# Reading a nanobody interface on a RelE/StbE toxin

The surface covered by this nanobody combines a short strand near the target's N terminus with neighbouring helices, where hydrophobic side chains lie among charged and polar ones. The target is a RelE/StbE family mRNA interferase toxin from a type II toxin-antitoxin system of Lactobacillaceae. All structures here are computed, as is every judgement that a substitution strengthens, weakens or preserves binding; none is measured.

Target sequence: MYNIKTTKLFDKRFANLGKYFLLSNDEIKEATEAIKYSIVELQQNGVLPDEYDDHVLEDEPWTGFNEYHVLDDLLVIYYRVDKKKNLRFTTITTHRELRKGNLD

Starting nanobody: QVQLQESGGGLVQAGGSLRLSCAASERDLDLYVVGWFRQAPGREREFLAQISLLLGSTYYAESVKDRTTISRDNAKNTVYLEMNNLNADDTGIYFCAASVRLNVDSIDDFQYWGQGTQVTVSS

Folding the sequences together gives this model.
Amino acid sequence: MYNIKTTKLFDKRFANLGKYFLLSNDEIKEATEAIKYSIVELQQNGVLPDEYDDHVLEDEPWTGFNEYHVLDDLLVIYYRVDKKKNLRFTTITTHRELRKGNLD
Amino acid sequence: QVQLQESGGGLVQAGGSLRLSCAASERDLDLYVVGWFRQAPGREREFLAQISLLLGSTYYAESVKDRTTISRDNAKNTVYLEMNNLNADDTGIYFCAASVRLNVDSIDDFQYWGQGTQVTVSS
């Protein structure tokens, strides 16, 4: 079982997706449930189903972070401390924001 | 915003038990950590227990952990506090609170508070 740690930014965005992202009510619902499910799956199994496309980022400044999709352009960014079984959830973001390097 | 309402307080005999409810409106509690606190007359609010429904974790104050249970009714968006073997020192106003932080560090992380329910333990 993995230990889930989250930043204040992640928590703020997760609780208020519609405030931070241009999403329909249906998209907010879909993303909320996908994020809830993904956190529990990572906590229990340390891996996600293929549809999340969870992968390690290879380009700076995000080299080594994991990225997965909960909507087409809504991403969760986390990193792994596998020896301690810790997963640190950094933010929820878009491709555009991620390319700018701004996680706040 | 989430609004919280405690219920289940009242007069309880020493040695008895309490079961308090914290009902939430507007928002699903799954996105929050819910905690229970109490305040005796002339004292500061004291942490009792907290639950993260999403992460499936509970944490209890050492002073009450052996007689206290925090739980959730999955169908009713409600969190419960049960405490057994009550004594006069358990008299006070009991509050539920909610935090958007999934990893809570202190009482300051709790932004949403109920109005409280009085529990009075008679000898």

Numbering runs sequentially along each chain and follows no antibody scheme. At the start, the nanobody's CDR1 lies by target Phe14, Ala15 and Lys36. CDR2 reaches target Ile4, Phe14, Lys36, Ile39 and Gln43, while CDR3 follows the strand into the first helix. Each round modifies the best design so far and is compared with it.

## Round 1: Ser52Asn + Asn103Thr

The pair is predicted to stabilize the complex and is kept. Position 52 in CDR2 has no lasting contact before or after. In CDR3, Thr103 retains the hydrogen bonds to target Thr6 but gives up those parts of Asn103's grip that involve target Ile4 and Lys5. Meanwhile, CDR2 gains packing against target Val40 and Gln43. The nanobody may be seated better, though neither substitution can be credited alone.

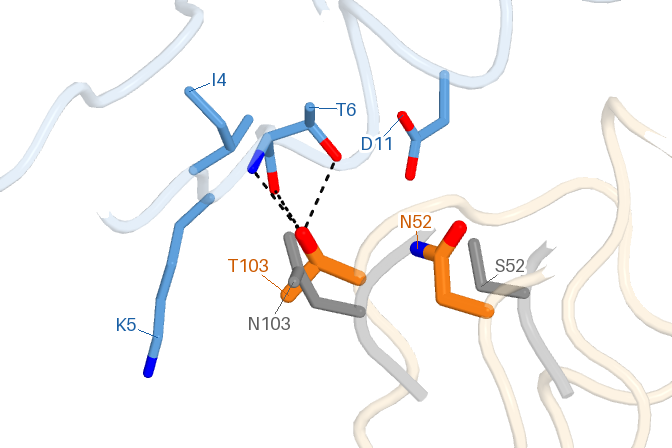
Ser52Asn + Asn103Thr near target Ile4, Lys5, Thr6 and Asp11, with old side chains gray, new ones orange and target residues blue. Each close-up shows one of several predicted models, with close polar atoms joined by dashes; a bond that most other predictions lack is treated as absent in the text.

## Round 2: Leu31Phe

Predicted affinity is higher, so Phe31 is carried forward. Leu31 in CDR1 rests against target Phe14 and Lys36, yet its replacement makes no steady contact. The neighbouring nanobody residue, Tyr32, takes over both partners. The benefit therefore seems indirect, perhaps a loop adjustment that presents the tyrosine ring to this patch.

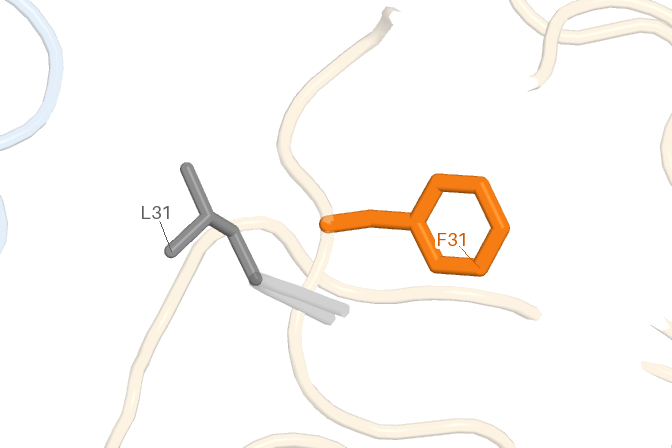
Leu31Phe, with the old nanobody laid onto the new pose and no target residue close enough to draw.

## Round 3: Leu102Ile + Thr103Asn

These CDR3 substitutions are predicted to destabilize the complex and are discarded. Ile102 keeps leucine's contacts with target Thr6, Asp11 and Phe14. Asn103 reaches target Ile4 and Lys5 again but lacks the backbone hydrogen bond that Thr103 now makes to target Asp11. Farther away, Tyr32 loses its packing and Leu54 leaves target Val40, which may outweigh the recovered contacts.

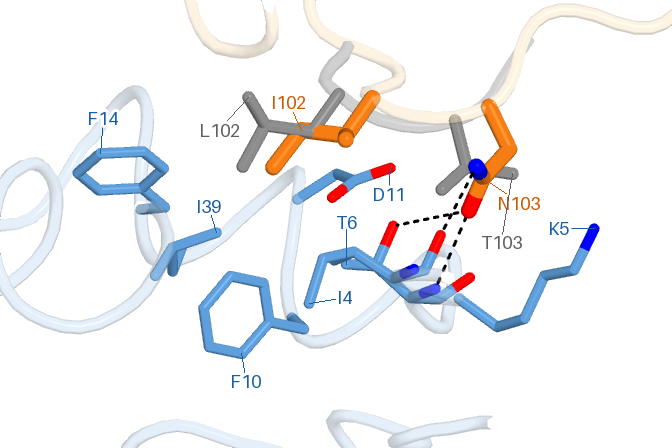
Leu102Ile + Thr103Asn among target Ile4, Lys5, Thr6, Asp11 and Phe14.

## Round 4: Leu55Gln + Thr103Ser

Predicted affinity is much lower, and the pair is dropped. Leu55 in CDR2 packs against target Ile4 and Gln43, with a backbone hydrogen bond to the latter. The variant docks differently: Gln55 bonds to target Thr6, while Ser103 leaves that residue and contacts only target Asp11. Both substitutions reduce nonpolar character, which may loosen the original pose.

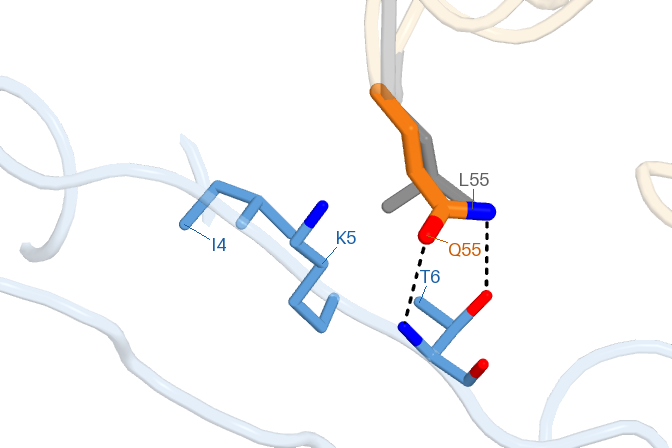
Leu55Gln beside target Ile4, Lys5 and Thr6, with the old nanobody laid onto the new pose.

## Round 5: Ser57Thr + Arg101Phe

Together these are predicted to stabilize the complex, giving a new best design so far. Thr57 in CDR2 only grazes target Gln43, where serine made no steady contact. Arg101 in CDR3 forms a salt bridge with target Asp11 but sits near the like charge of target Lys8. Phe101 instead packs against both and against target Lys12. Target Lys8 also gains a salt bridge with nanobody Asp109 and a hydrogen bond with the Thr103 backbone. Relief of repulsion is a plausible explanation, although the two substitutions are not separated.

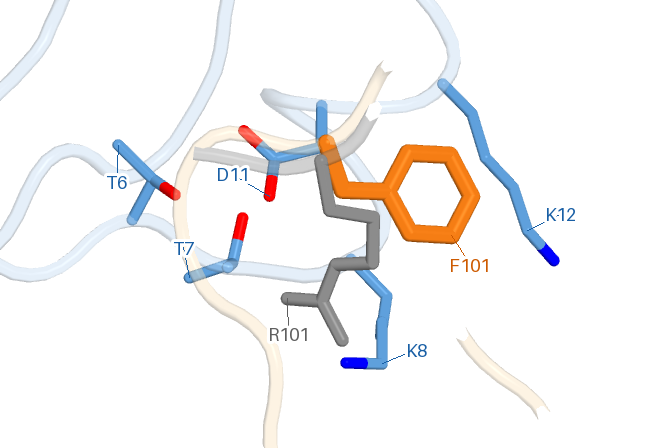
Arg101Phe beside target Lys8, Asp11 and Lys12.

## Round 6: Asp109Leu

Predicted affinity is essentially unchanged, and Asp109 stays. Leucine at this CDR3 position loses the salt bridge to target Lys8, and the Thr103 backbone bond to that lysine also disappears. Both appear dispensable, perhaps because water competes well for such polar groups.

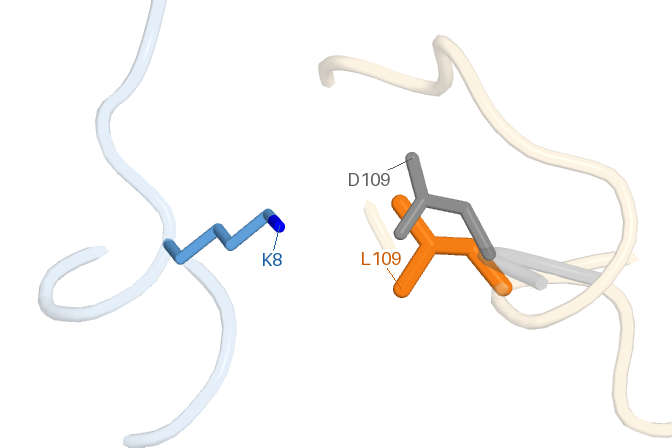
Asp109Leu near target Lys8.

## Round 7: Tyr32Pro + Thr103Ile

This combination is predicted to destabilize the complex greatly and is set aside. Pro32 loses tyrosine's packing on target Phe14 and Lys36. Ile103 still lies against target Lys5 and Thr6, but it has no hydroxyl, and the hydrogen bonds to target Thr6 and Lys8 vanish. Lost polar anchoring or a proline-constrained CDR1 could each contribute.

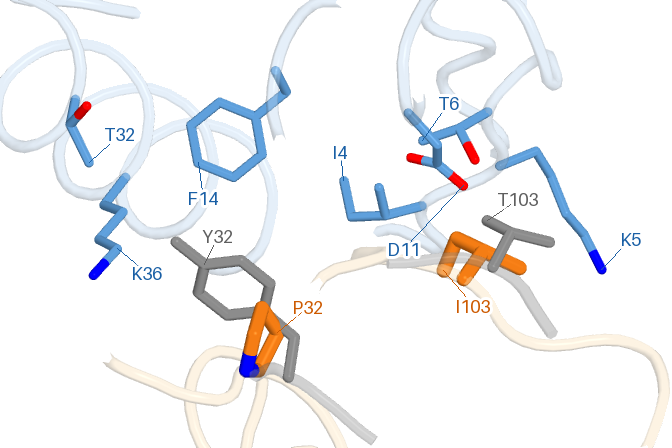
Tyr32Pro + Thr103Ile with target Lys5, Thr6, Asp11, Phe14 and Lys36.

## Round 8: Asp30Ser + Leu55Asp

Predicted affinity falls sharply, so neither is adopted. Asp30 in CDR1 only brushes target Thr32 and Lys36, and serine makes no steady contact. Asp55 loses leucine's packing and backbone bond, retaining just a faint touch on target Gln43. The pose shifts, with Phe31 replacing Tyr32 at the interface. A carboxylate probably suits the hydrophobic target Ile4 poorly, though the pairing leaves the cause uncertain.

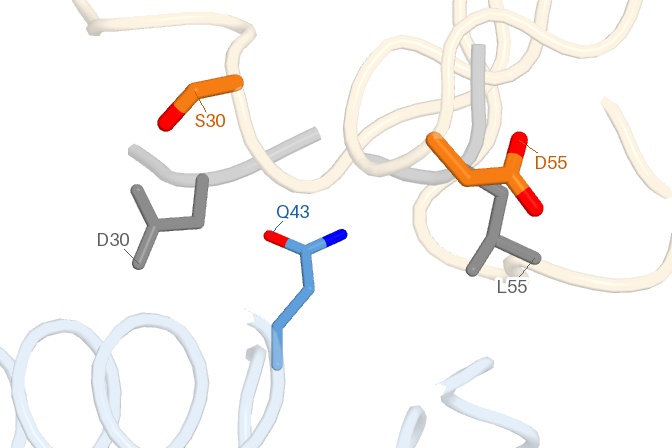
Asp30Ser + Leu55Asp near target Gln43, with the old nanobody laid onto the new pose.

## Round 9: Tyr32Ile

The substitution is predicted to leave stability about the same, and Tyr32 remains. Isoleucine keeps the packing on target Phe14 but not Lys36, while nanobody Leu102 gains target Ile39. An aromatic ring seems unnecessary at this CDR1 position.

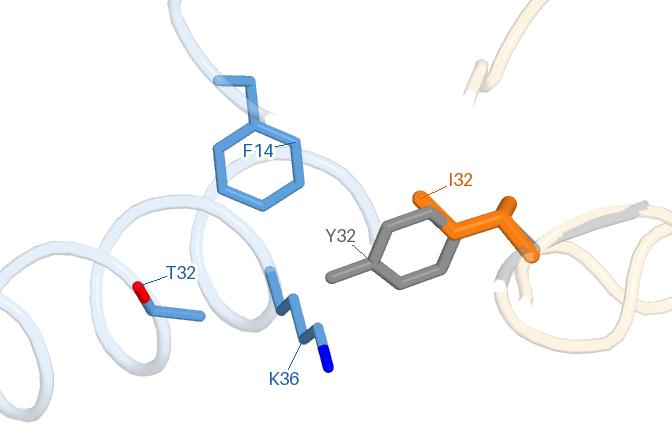
Tyr32Ile beside target Phe14, Thr32 and Lys36.

## Round 10: Phe31Ile

Predicted affinity holds level, so Phe31 is retained. Neither side chain steadily touches the target, and the Thr103 backbone bond to target Lys8 again drops out at no evident cost. The contacts do not explain why isoleucine matches phenylalanine when leucine fared worse earlier.

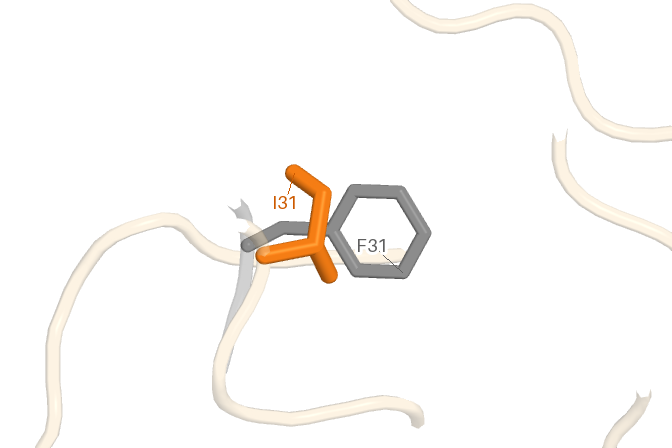
Phe31Ile, with no target residue close enough to draw.

## Round 11: Asp30Asn + Leu54Asn

A large destabilization is predicted, and the pair is rejected. Asn30 gives up aspartate's marginal contacts. In CDR2, Leu54 packs against target Lys36 and Val40. Asn54 stays on that lysine and hydrogen-bonds to its backbone but loses the valine. The new bond may be poor compensation for hydrophobic packing, though lost charge at position 30 could also matter.

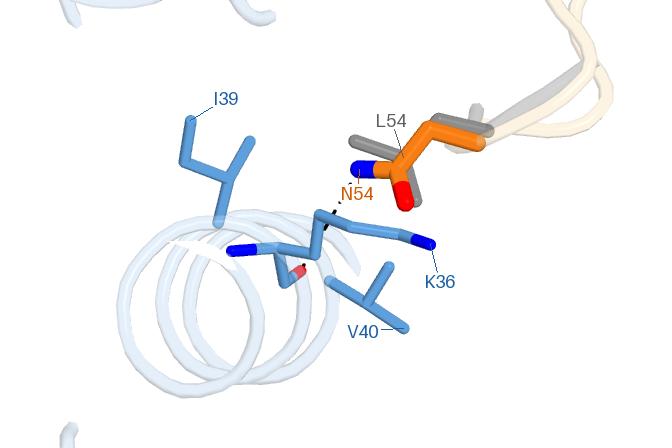
Leu54Asn beside target Lys36, Ile39 and Val40.

## Round 12: Leu54Ala + Leu55Phe

With these CDR2 substitutions, predicted affinity is far lower, and both leucines stay. Ala54 loses target Lys36 and Val40 and scarcely reaches target Gln43. Phe55 preserves leucine's contacts and adds target Ile39. Nanobody Phe31 moves onto the vacated patch, while Tyr32 and Leu102 both leave target Phe14. Extra bulk at 55 apparently cannot replace the packing at 54, and may itself disturb the fit.

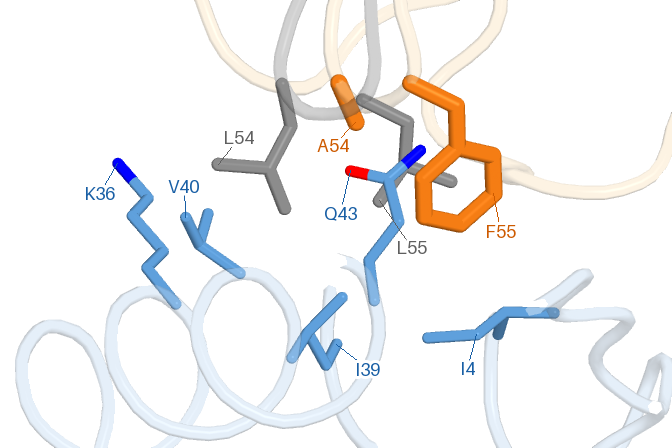
Leu54Ala + Leu55Phe among target Ile4, Lys36, Ile39, Val40 and Gln43.

## Round 13: Leu54Asp

On its own, this substitution is predicted to destabilize the complex severely, and it is not kept. The variant has no reliable pose, so its contacts cannot be read. Although target Lys36 offers an opposite charge, the likely problem is placing a carboxylate where leucine covers target Val40.

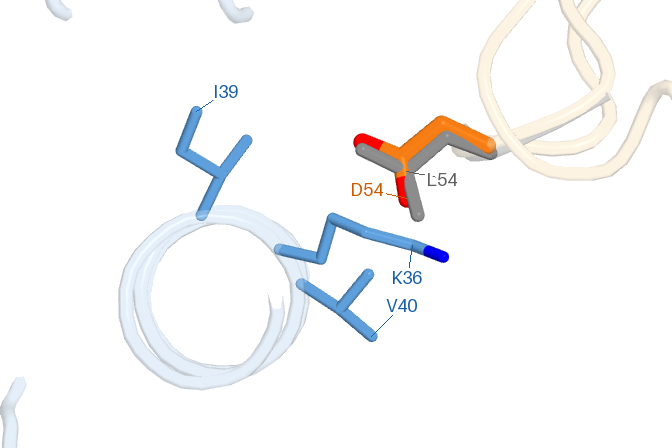
Leu54Asp, laid onto the earlier design's pose, near target Lys36, Ile39 and Val40.

## Round 14: Tyr32Gln

Predicted affinity barely differs, leaving Tyr32 in place. Glutamine only skims target Phe14 and Lys36, while nanobody Leu54 gains target Ile39. Together with the isoleucine result, this suggests that close packing by position 32 is not essential.

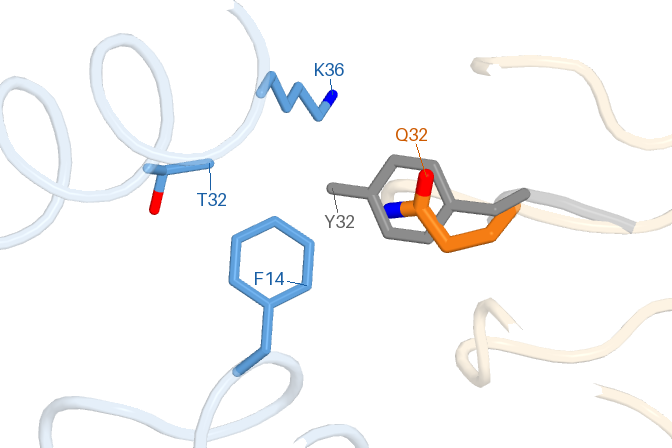
Tyr32Gln beside target Phe14, Thr32 and Lys36.

## Round 15: Phe101Tyr

Stability is predicted to be preserved, and the design keeps Phe101. Both rings pack against target Lys8, Asp11 and Lys12. The hydroxyl adds no hydrogen bond, so the shared ring probably does the work, lying along the nonpolar stems of these charged side chains.

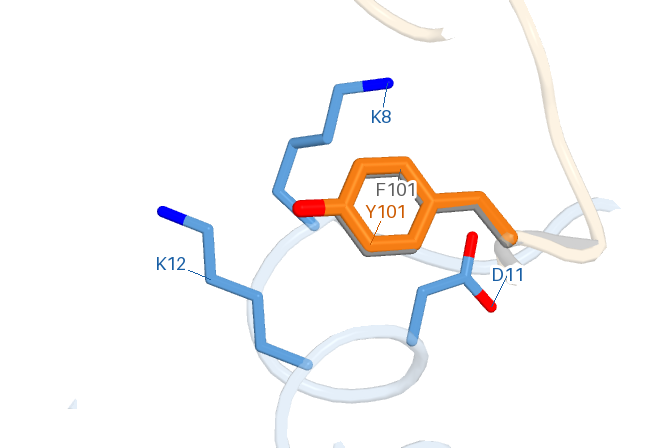
Phe101Tyr against target Lys8, Asp11 and Lys12.

## Round 16: Leu54Ser

Predicted affinity is lower, and serine is not adopted. It loses target Lys36 and hardly meets Val40. Nanobody Phe31 moves onto these residues and target Phe14, while Tyr32 and Leu102 lose their hold on that phenylalanine. This single substitution supports the inference that position 54 needs hydrophobic bulk, which a neighbouring loop cannot fully supply.

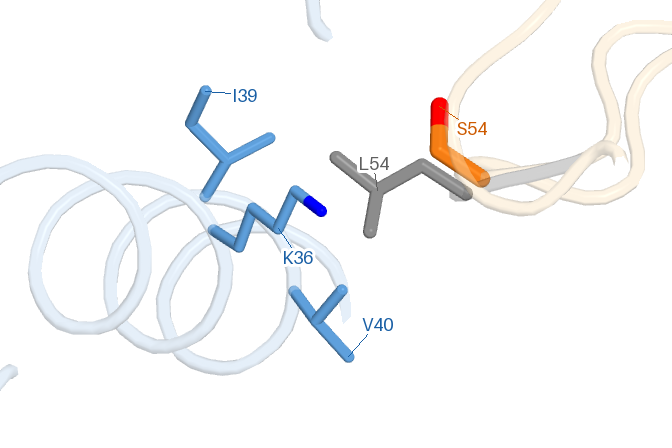
Leu54Ser beside target Lys36, Ile39 and Val40.

## Round 17: Tyr32Thr + Asp109Met

The pair is predicted to destabilize the complex strongly and is discarded. Thr32 in the nanobody makes no steady contact, and Met109 trades the salt bridge for a slight touch on target Lys8. Both positions tolerate other single substitutions, so these losses alone are an unconvincing explanation. The cost may arise at Thr103, which loses its packing and a backbone bond with target Thr6, along with its bond to target Lys8.

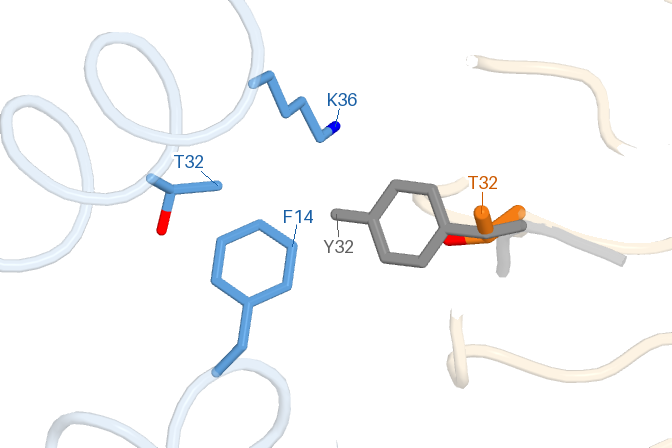
Tyr32Thr with target Phe14, Thr32 and Lys36.

## The resulting design and what the target favors

The best design overall comes from round 5 and carries Leu31Phe + Ser52Asn + Ser57Thr + Arg101Phe + Asn103Thr. Its predicted affinity is far higher than that of the starting nanobody, and its interface is modelled with confidence.

Final nanobody: QVQLQESGGGLVQAGGSLRLSCAASERDLDFYVVGWFRQAPGREREFLAQINLLLGTTYYAESVKDRTTISRDNAKNTVYLEMNNLNADDTGIYFCAASVFLTVDSIDDFQYWGQGTQVTVSS

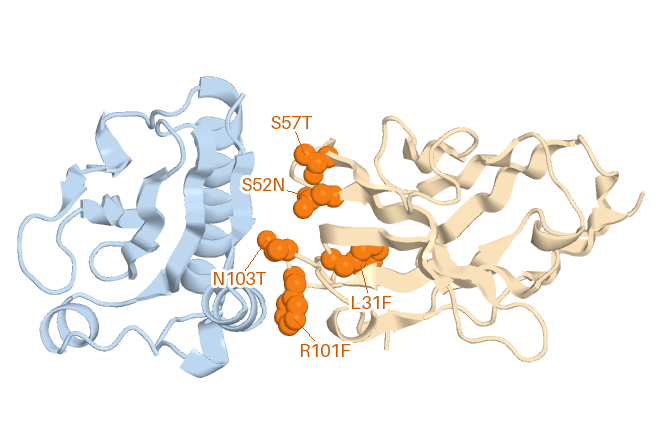
The whole final complex, with the target pale blue, the nanobody pale orange and side chains that differ from the start as orange spheres.

The predictions favor hydrophobic cover from CDR2. The clearest case is Leu54 on target Lys36 and Val40, where serine and aspartate each lower predicted affinity. Leu55 suits target Ile4 and Gln43, although its replacements appear only in pairs.

In CDR3, they favor an uncharged aromatic ring at 101 across target Lys8, Asp11 and Lys12, with Leu102 against target Thr6 and Phe14. Thr103 offers both packing and hydrogen bonds at target Thr6. Every variant replacing it fares worse, though each includes a second substitution.

There is more freedom elsewhere. Position 31 accepts phenylalanine or isoleucine, position 32 accepts tyrosine, isoleucine or glutamine, and the Asp109 salt bridge appears optional. The predictions argue against small or polar side chains at 54 and, more tentatively, against polar ones at 55, a positive charge beside target Lys8, and changes that loosen Thr103 from the target's strand.